User: My target is a DUF3263 domain-containing protein from Mycobacteriales, possibly a single domain of it. Where does my 89-residue minibinder sit?

Target: MRDTVPNNLDQAILTFGQAWWRYGGGSDEDIYVEFGMSARSYFERLRALLDGQAGASLDEQTRGQMHAICLRRLH

Starting binder: MVYSEEEIAELRKKAREAAKEFFEKYYDENESKEEQAKKLLEFVKEKGGKSSEDTLHYALLLISGYKRRGKPFLITEMYKILKKVLKEQ

The predicted pose of the binder on its target:
């Protein structure tokens, strides 16, 4: 799959991750309220965004921390 | 730096207590999101948030900690509004 073009949902997923990575990535309830998706679906999408072009604009430490949170939440 | 599970639990407990006070006493669902954000930031500053980053994140913890049957805020929307209001001071 080639570069993902960010959209409003992609940007919201990244923004939510930036808000919550210090706190373990956000609660399952907050994720469902925000996106209508399971935590697993959210962190799978966030991980994909962090690995792609959208994640390249984040500073390296923040991106790395968010990625580590995705791995932890996905088991 | 990610908080430990124990630190997160303590922070969320404090935020839930503060959220109950804020949402029972000061929250007005008929105000604009910007006015609601201003009130929330002032409440958080009075509780002891010293840096802009601390204030922003504690405000998010209050929103997360308020148990409700409806959805007063979307986190991503309020995060952007809170950041804007905080910059304007």
């Amino acid at each position: 799959m080639r570069d993902t073009v960010p959209n409003n949902l992609d940007q919201a997923i990244l923004t939510f991750g930036q808000a919550w990575w210090r706190y373990g990535g956000g609660s399952d309830e907050d994720i469902y309220v925000e996106f209508g998706m399971s935590a697993r679906s959210y962190f799978e999408r966030l991980r994909a965004l962090l690995d792609g072009q959208a994640g390249a604009s984040l500073d390296e430490q923040t991106r790395g921390q968010m990625h580590a949170i995705c791995l932890r939440r996905l088991h | 730096m990610v908080y430990s599970e124990e630190e997160i639990a303590e922070l969320r407990k404090k935020a839930r207590e503060a959220a109950k006070e804020f949402f029972e006493k000061y929250y007005d669902e008929n105000e604009s999101k910007e006015e609601q954000a201003k009130k929330l930031l002032e409440f958080v500053k009075e509780k002891g948030g010293k840096s802009s980053e601390d204030t922003l994140h504690y405000a998010l913890l209050l929103i997360s900690g308020y148990k409700r049957r409806g959805k007063p805020f979307l986190i991503t929307e309020m995060y952007k509004i809170l950041k804007k209001v905080l910059k304007e001071q």

Model: It covers an aromatic-rich stretch of the target, including F16, W20, W21, R22 and Y23, beside the acidic E29, D30 and E34. All structures and outcomes here are computed rather than measured. Each candidate carries substitutions in the binder and is compared with the reference, the best design so far.

User: I plan I to K at position 8, H to N at 57, L to D at 60 and R to K at 68. What happens to binding?

Model: Predicted binding drops sharply. Binder I8 and H57 originally meet target Y23, and L60 meets target A19 and W20. The candidate cannot be placed reliably, perhaps because it brings charges against this nonpolar surface.

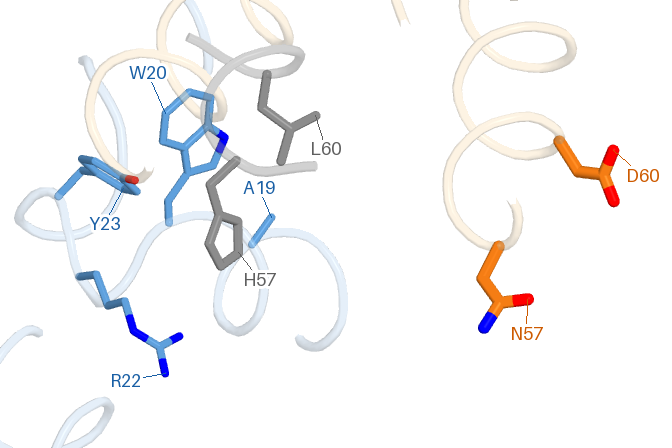
H to N at 57 and L to D at 60 on the earlier pose, with old side chains gray, new ones orange and target A19, W20, R22 and Y23 blue. Here and below, any dashes link polar atoms that lie close in one sampled model; the text goes by what most predictions agree on, which may be fewer bonds.

User: Does M to E at position 1 with R to L at 12 improve binding?

Model: No, predicted binding declines. Position 1 grazes target W21 and R22 either way, while position 12 loses its faint contacts. Binder L11 gains target Y23, so the contacts offer little explanation.

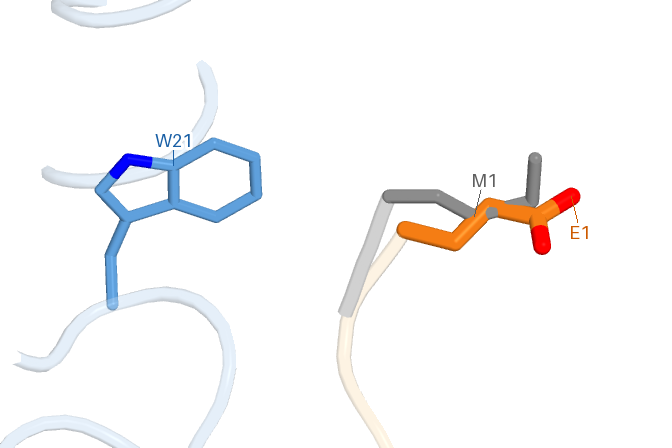
M to E at 1, with target W21.

User: How does affinity change with V to D at position 2 and L to V at 60?

Model: Predicted affinity falls steeply, leaving no dependable pose. Binder V2 normally rests against target W21 and I69, and L60 against A19 and W20. Adding charge and shortening a side chain may spoil these hydrophobic patches.

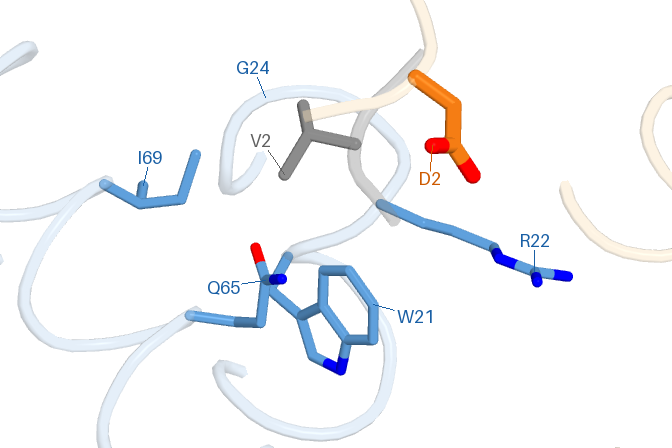
V to D at 2, with target W21 and I69.

User: Which binds more strongly, the reference or R to Y at position 12 with S to K at 64?

Model: The reference, by a wide predicted margin. Its S64 touches target W20 and hydrogen-bonds to D30. Lysine may be too long there, though the candidate's placement is uncertain.

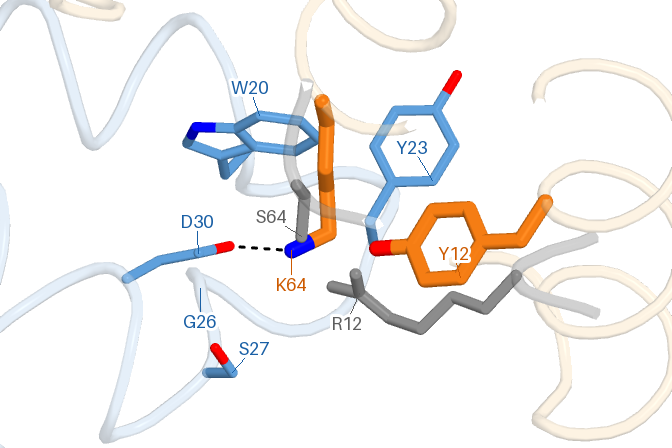
S to K at 64 and R to Y at 12, with target W20, Y23 and D30.

User: After K to R at position 45, L to Y at 61, G to Y at 65 and L to S at 74, does binding go down?

Model: Yes, predicted binding goes far down. In the reference, L61 meets target W20 and Y23, and L74 meets target E34. Without a trustworthy new pose, the cause stays unclear.

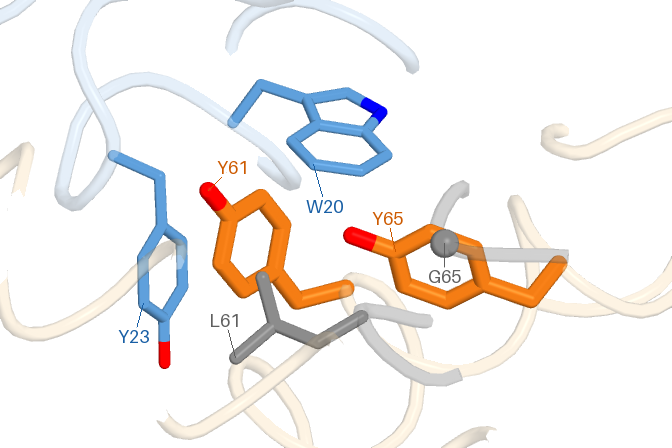
L to Y at 61 and G to Y at 65, with target W20 and Y23.

User: Is Y to M at position 66 with T to V at 76 a help or a hindrance?

Model: A large predicted hindrance, with no reliable pose. Binder Y66 has no lasting contact, but T76 nestles against target A12, T15 and F16 and hydrogen-bonds to E34. Losing its hydroxyl might matter in this particular sequence.

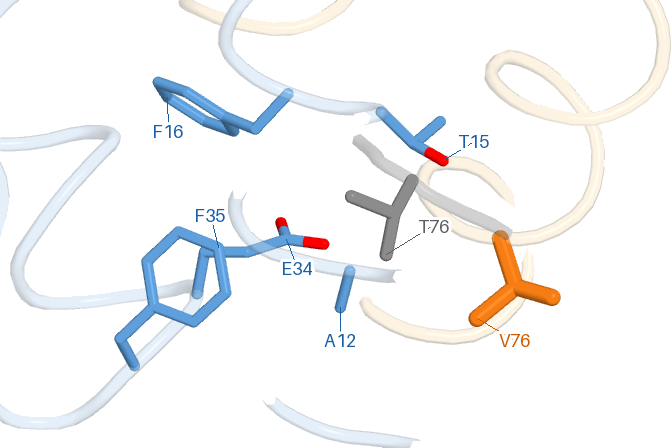
T to V at 76 on the earlier pose, with target T15, F16 and E34.

User: What happens with E to D at position 5, K to R at 47, L to V at 74 and Y to L at 79?

Model: Predicted binding decreases greatly. Of these binder residues, only L74 and Y79 steadily touch the target, the former at E34, the latter at T15 and A19. Smaller replacements may cover less, but the new arrangement is unresolved.

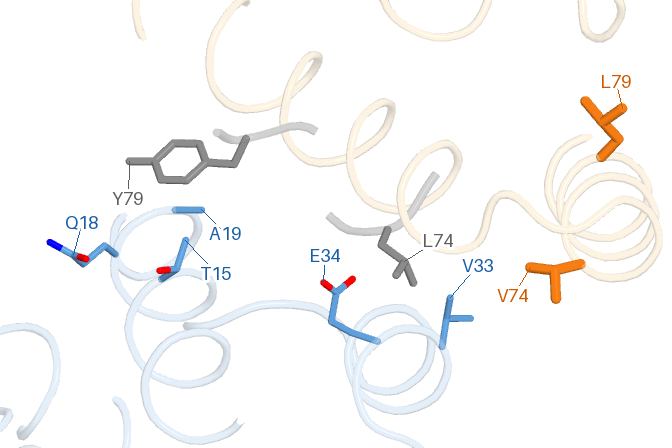
Y to L at 79 and L to V at 74 on the earlier pose, with target T15, A19 and E34.

User: Does V to I at position 2 with L to F at 61 improve binding?

Model: Yes, predicted binding improves, making this the reference. Binder I2 keeps target W21, trades I69 for R22 and forms a backbone hydrogen bond with R22. Binder F61 retains target W20 and Y23, plausibly suiting their rings, and binder L11 gains Y23. Neither substitution is isolated.

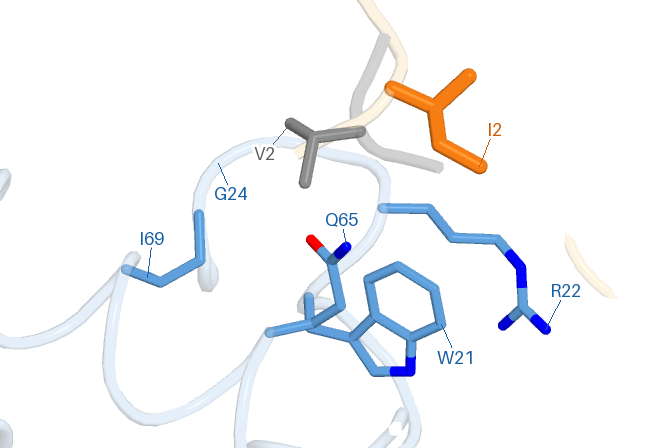
V to I at 2, with target W21, R22 and I69.

User: Describe the effect of I to V at position 8, S to A at 64, G to Y at 65 and T to V at 76.

Model: Predicted affinity rises, and all four carry forward. Binder V8 keeps target Y23, A64 keeps W20 but loses the D30 bond, and neither Y65 nor V76 holds a steady contact. The pose shifts: binder H57 hydrogen-bonds to target Y23, and binder K67 switches its salt bridge from target E29 to E34. That rearrangement may outweigh the losses.

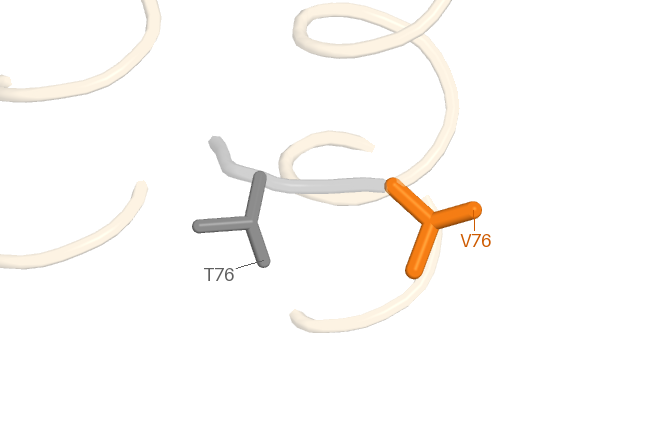
T to V at 76, with the old binder laid onto the new pose.

User: Rank A to R at position 64 with K to V at 67 against the reference.

Model: The reference is predicted to bind far more strongly. In a shifted pose, binder R64 gains a salt bridge to target D30, but V67 touches target V33 and cannot bridge to E34. The new ion pair apparently fails to compensate.

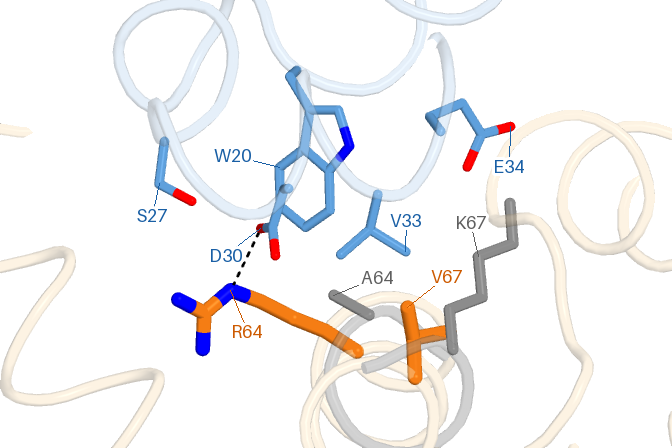
A to R at 64 and K to V at 67, with target W20, D30, V33 and E34.

User: Does binding go down after T to I at position 55 and A to R at 64?

Model: Yes, predicted binding plunges. Position 55 stays off the interface. Binder R64 again pairs with target D30, but the binder moves and its K67 loses target E34, suggesting that bulk at 64 disturbs the fit.

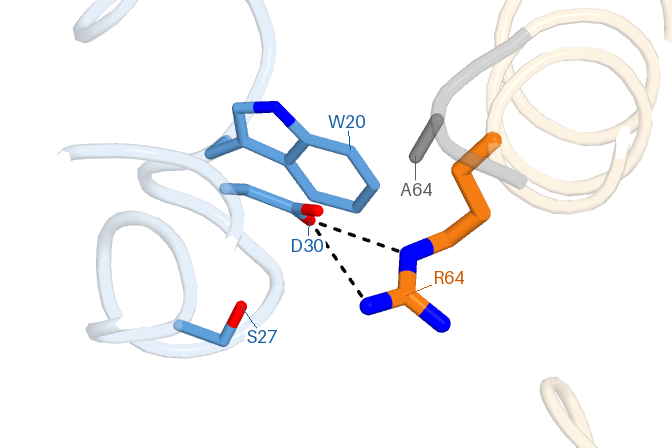
A to R at 64, with target W20, S27 and D30.

User: What is your verdict on P to I at position 72 with L to S at 74?

Model: A major predicted hindrance. Neither position has a steady contact beforehand. Binder S74 gains a hydrogen bond to target E34, while L60 loses target Y23. The contacts explain little; proline may help shape the binder's loop.

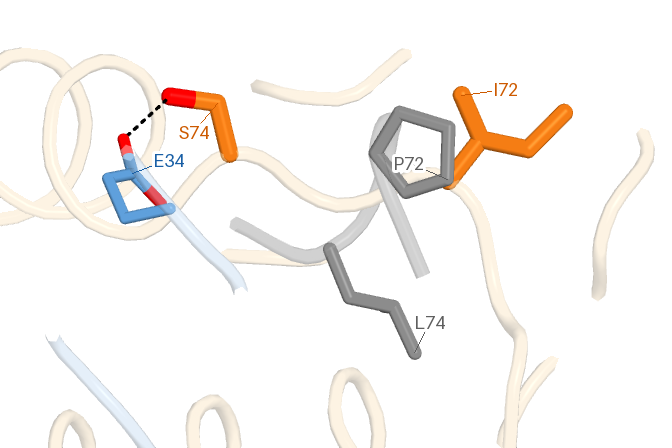
L to S at 74 and P to I at 72 near target E34, with the old binder on the new pose.

User: I plan A to R at position 64 and K to E at 87. What happens?

Model: Predicted binding decreases greatly, and the pose becomes uncertain. Binder K87 is outside the interface, whereas A64 sits against target W20, so crowding is again a plausible cause.

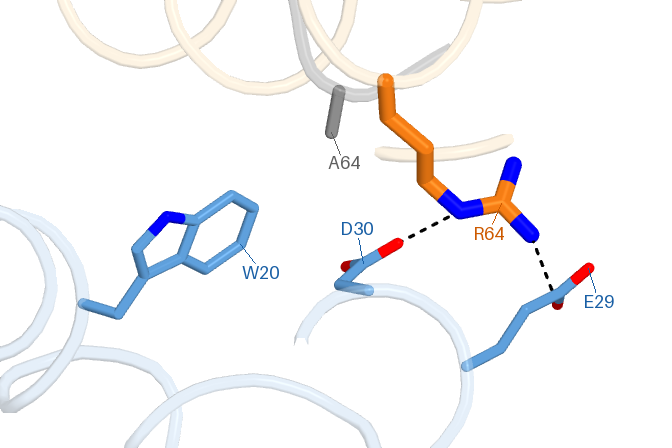
A to R at 64, with target W20, E29 and D30.

User: Does Y to M at position 66 with L to S at 74 improve binding?

Model: Yes, predicted binding improves, giving a new reference. Position 66 still lacks steady contact, while binder S74 gains a hydrogen bond to target E34. The pose shifts, bringing binder M1 against target G24, Q65 and I69, though some Y23 contacts go. Both substitutions also appear in losing candidates, so context seems to matter.

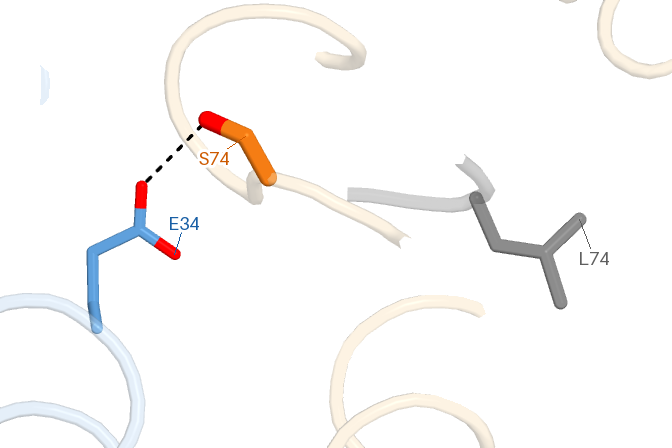
L to S at 74 near target E34, with the old binder on the new pose.

User: How does affinity respond to K to V at position 67 and V to T at 76?

Model: Predicted affinity falls sharply. In this reference, V76 rests against target A12, T15 and F16; threonine keeps those and adds a hydrogen bond to E34. However, binder K67's salt bridge to target E34 disappears, which is the likelier cost.

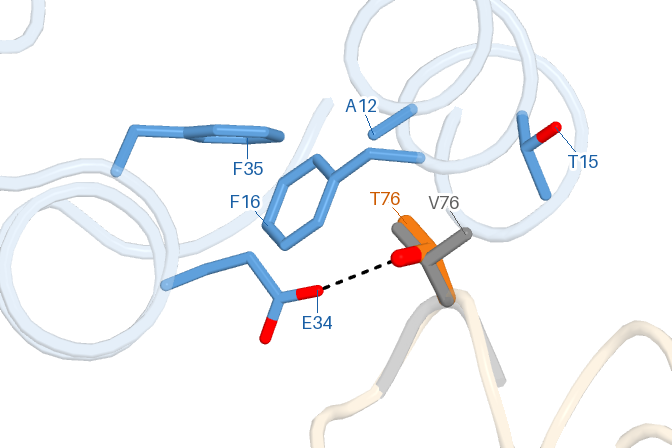
V to T at 76, with target A12, T15, F16 and E34.

User: Which is stronger, the reference or I to E at position 2, E to K at 24, K to R at 45 and K to A at 67?

Model: The reference is predicted to be stronger. Binder position 2 loses target W21 and the backbone bond to R22, and A67 cannot bridge to target E34. Either loss could matter; the other positions lie outside the interface.

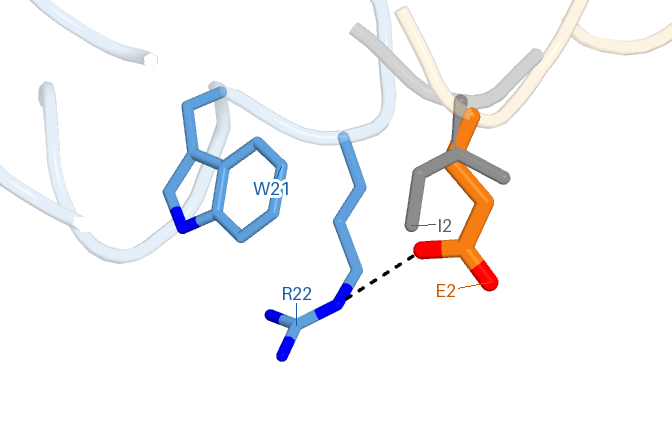
I to E at 2, with target W21 and R22.

User: Does binding go down with Y to L at position 3, R to K at 12, F to Y at 61 and F to L at 73?

Model: Yes, predicted binding goes far down. Binder L3 keeps the backbone bond to target R22 but no longer nestles against it, and position 12 loses its hydrogen bond to target S27. Binder Y61 retains target W20 and Y23, while binder M1 loses contacts. No single cause is isolated.

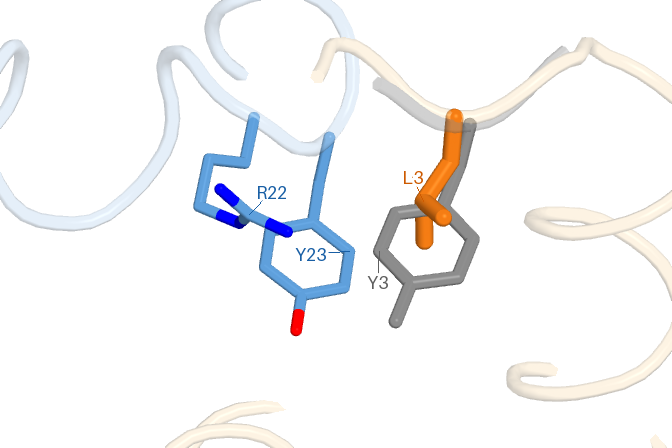
Y to L at 3, with target R22 and Y23.

User: Is E to N at position 5 with F to V at 61 a help or a hindrance?

Model: A large predicted hindrance. Position 5 has no steady contact either way. Binder V61 keeps target W20 but loses Y23, as does binder L11, suggesting valine is too short to span both rings.

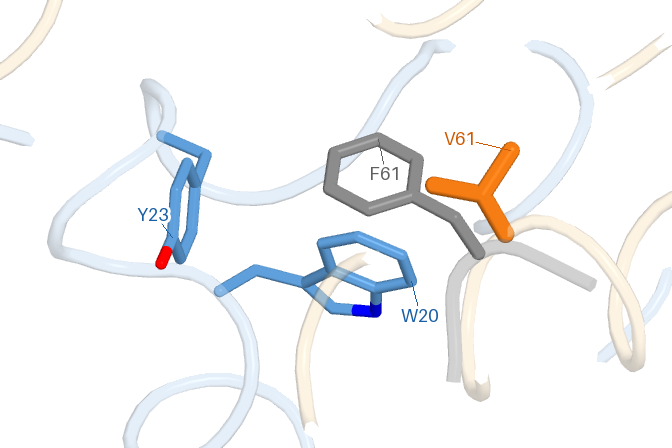
F to V at 61, with target W20 and Y23.

User: What happens with I to L at position 2, L to P at 60, F to A at 61 and Y to F at 79?

Model: Predicted binding decreases steeply, with no credible pose. The original residues all touch the target, including L60 and F61 at target W20. Proline probably disrupts their helix, and alanine removes the aromatic surface.

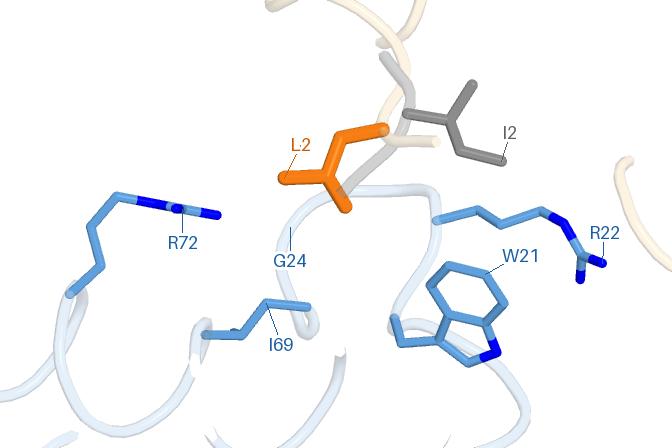
I to L at 2, with target W21, R22 and I69.

User: Which design is best overall?

Model: The candidate that adds Y to M at 66 and L to S at 74, retaining I2, V8, F61, A64, Y65 and V76. It is predicted to bind far better than the start, with a confidently modelled interface.

Final binder: MIYSEEEVAELRKKAREAAKEFFEKYYDENESKEEQAKKLLEFVKEKGGKSSEDTLHYALFLIAYMKRRGKPFSIVEMYKILKKVLKEQ

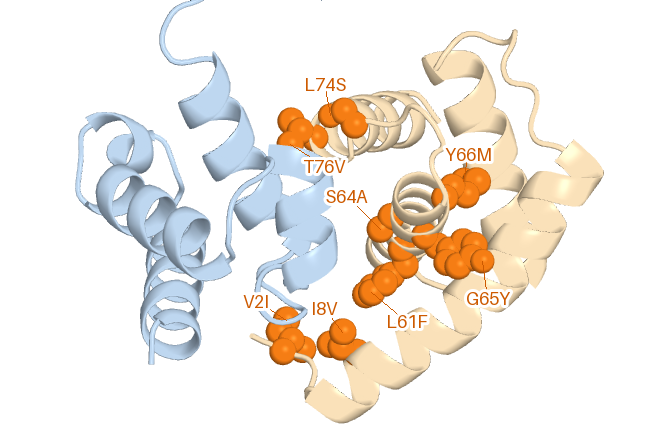
The final complex, with the target pale blue, the binder pale orange and side chains that differ from the start as orange spheres.

User: What does this target want from a binder?

Model: The predictions favor hydrophobic cover for target W20 and Y23: leucine at binder position 60, phenylalanine at 61 and a small residue at 64, supported by V8, L11 and H57. Binder I2 and Y3 lie along the target's W21 to Y23 loop and pair with the backbone of R22, which also forms a salt bridge with binder E53.

At the target's acidic edge, they favor binder K67 and S74 facing E34, and binder R68 facing D30. Binder I75, V76 and Y79 supply nonpolar surface for the target helix around T15 and F16.

They disfavor acidic residues at binder positions 2 and 60, long basic ones at 64, shrinking 60 or 61, and losing K67. Because the substitutions come in groups, these preferences remain inferences, and an extra hydrogen bond or salt bridge does not guarantee better predicted binding.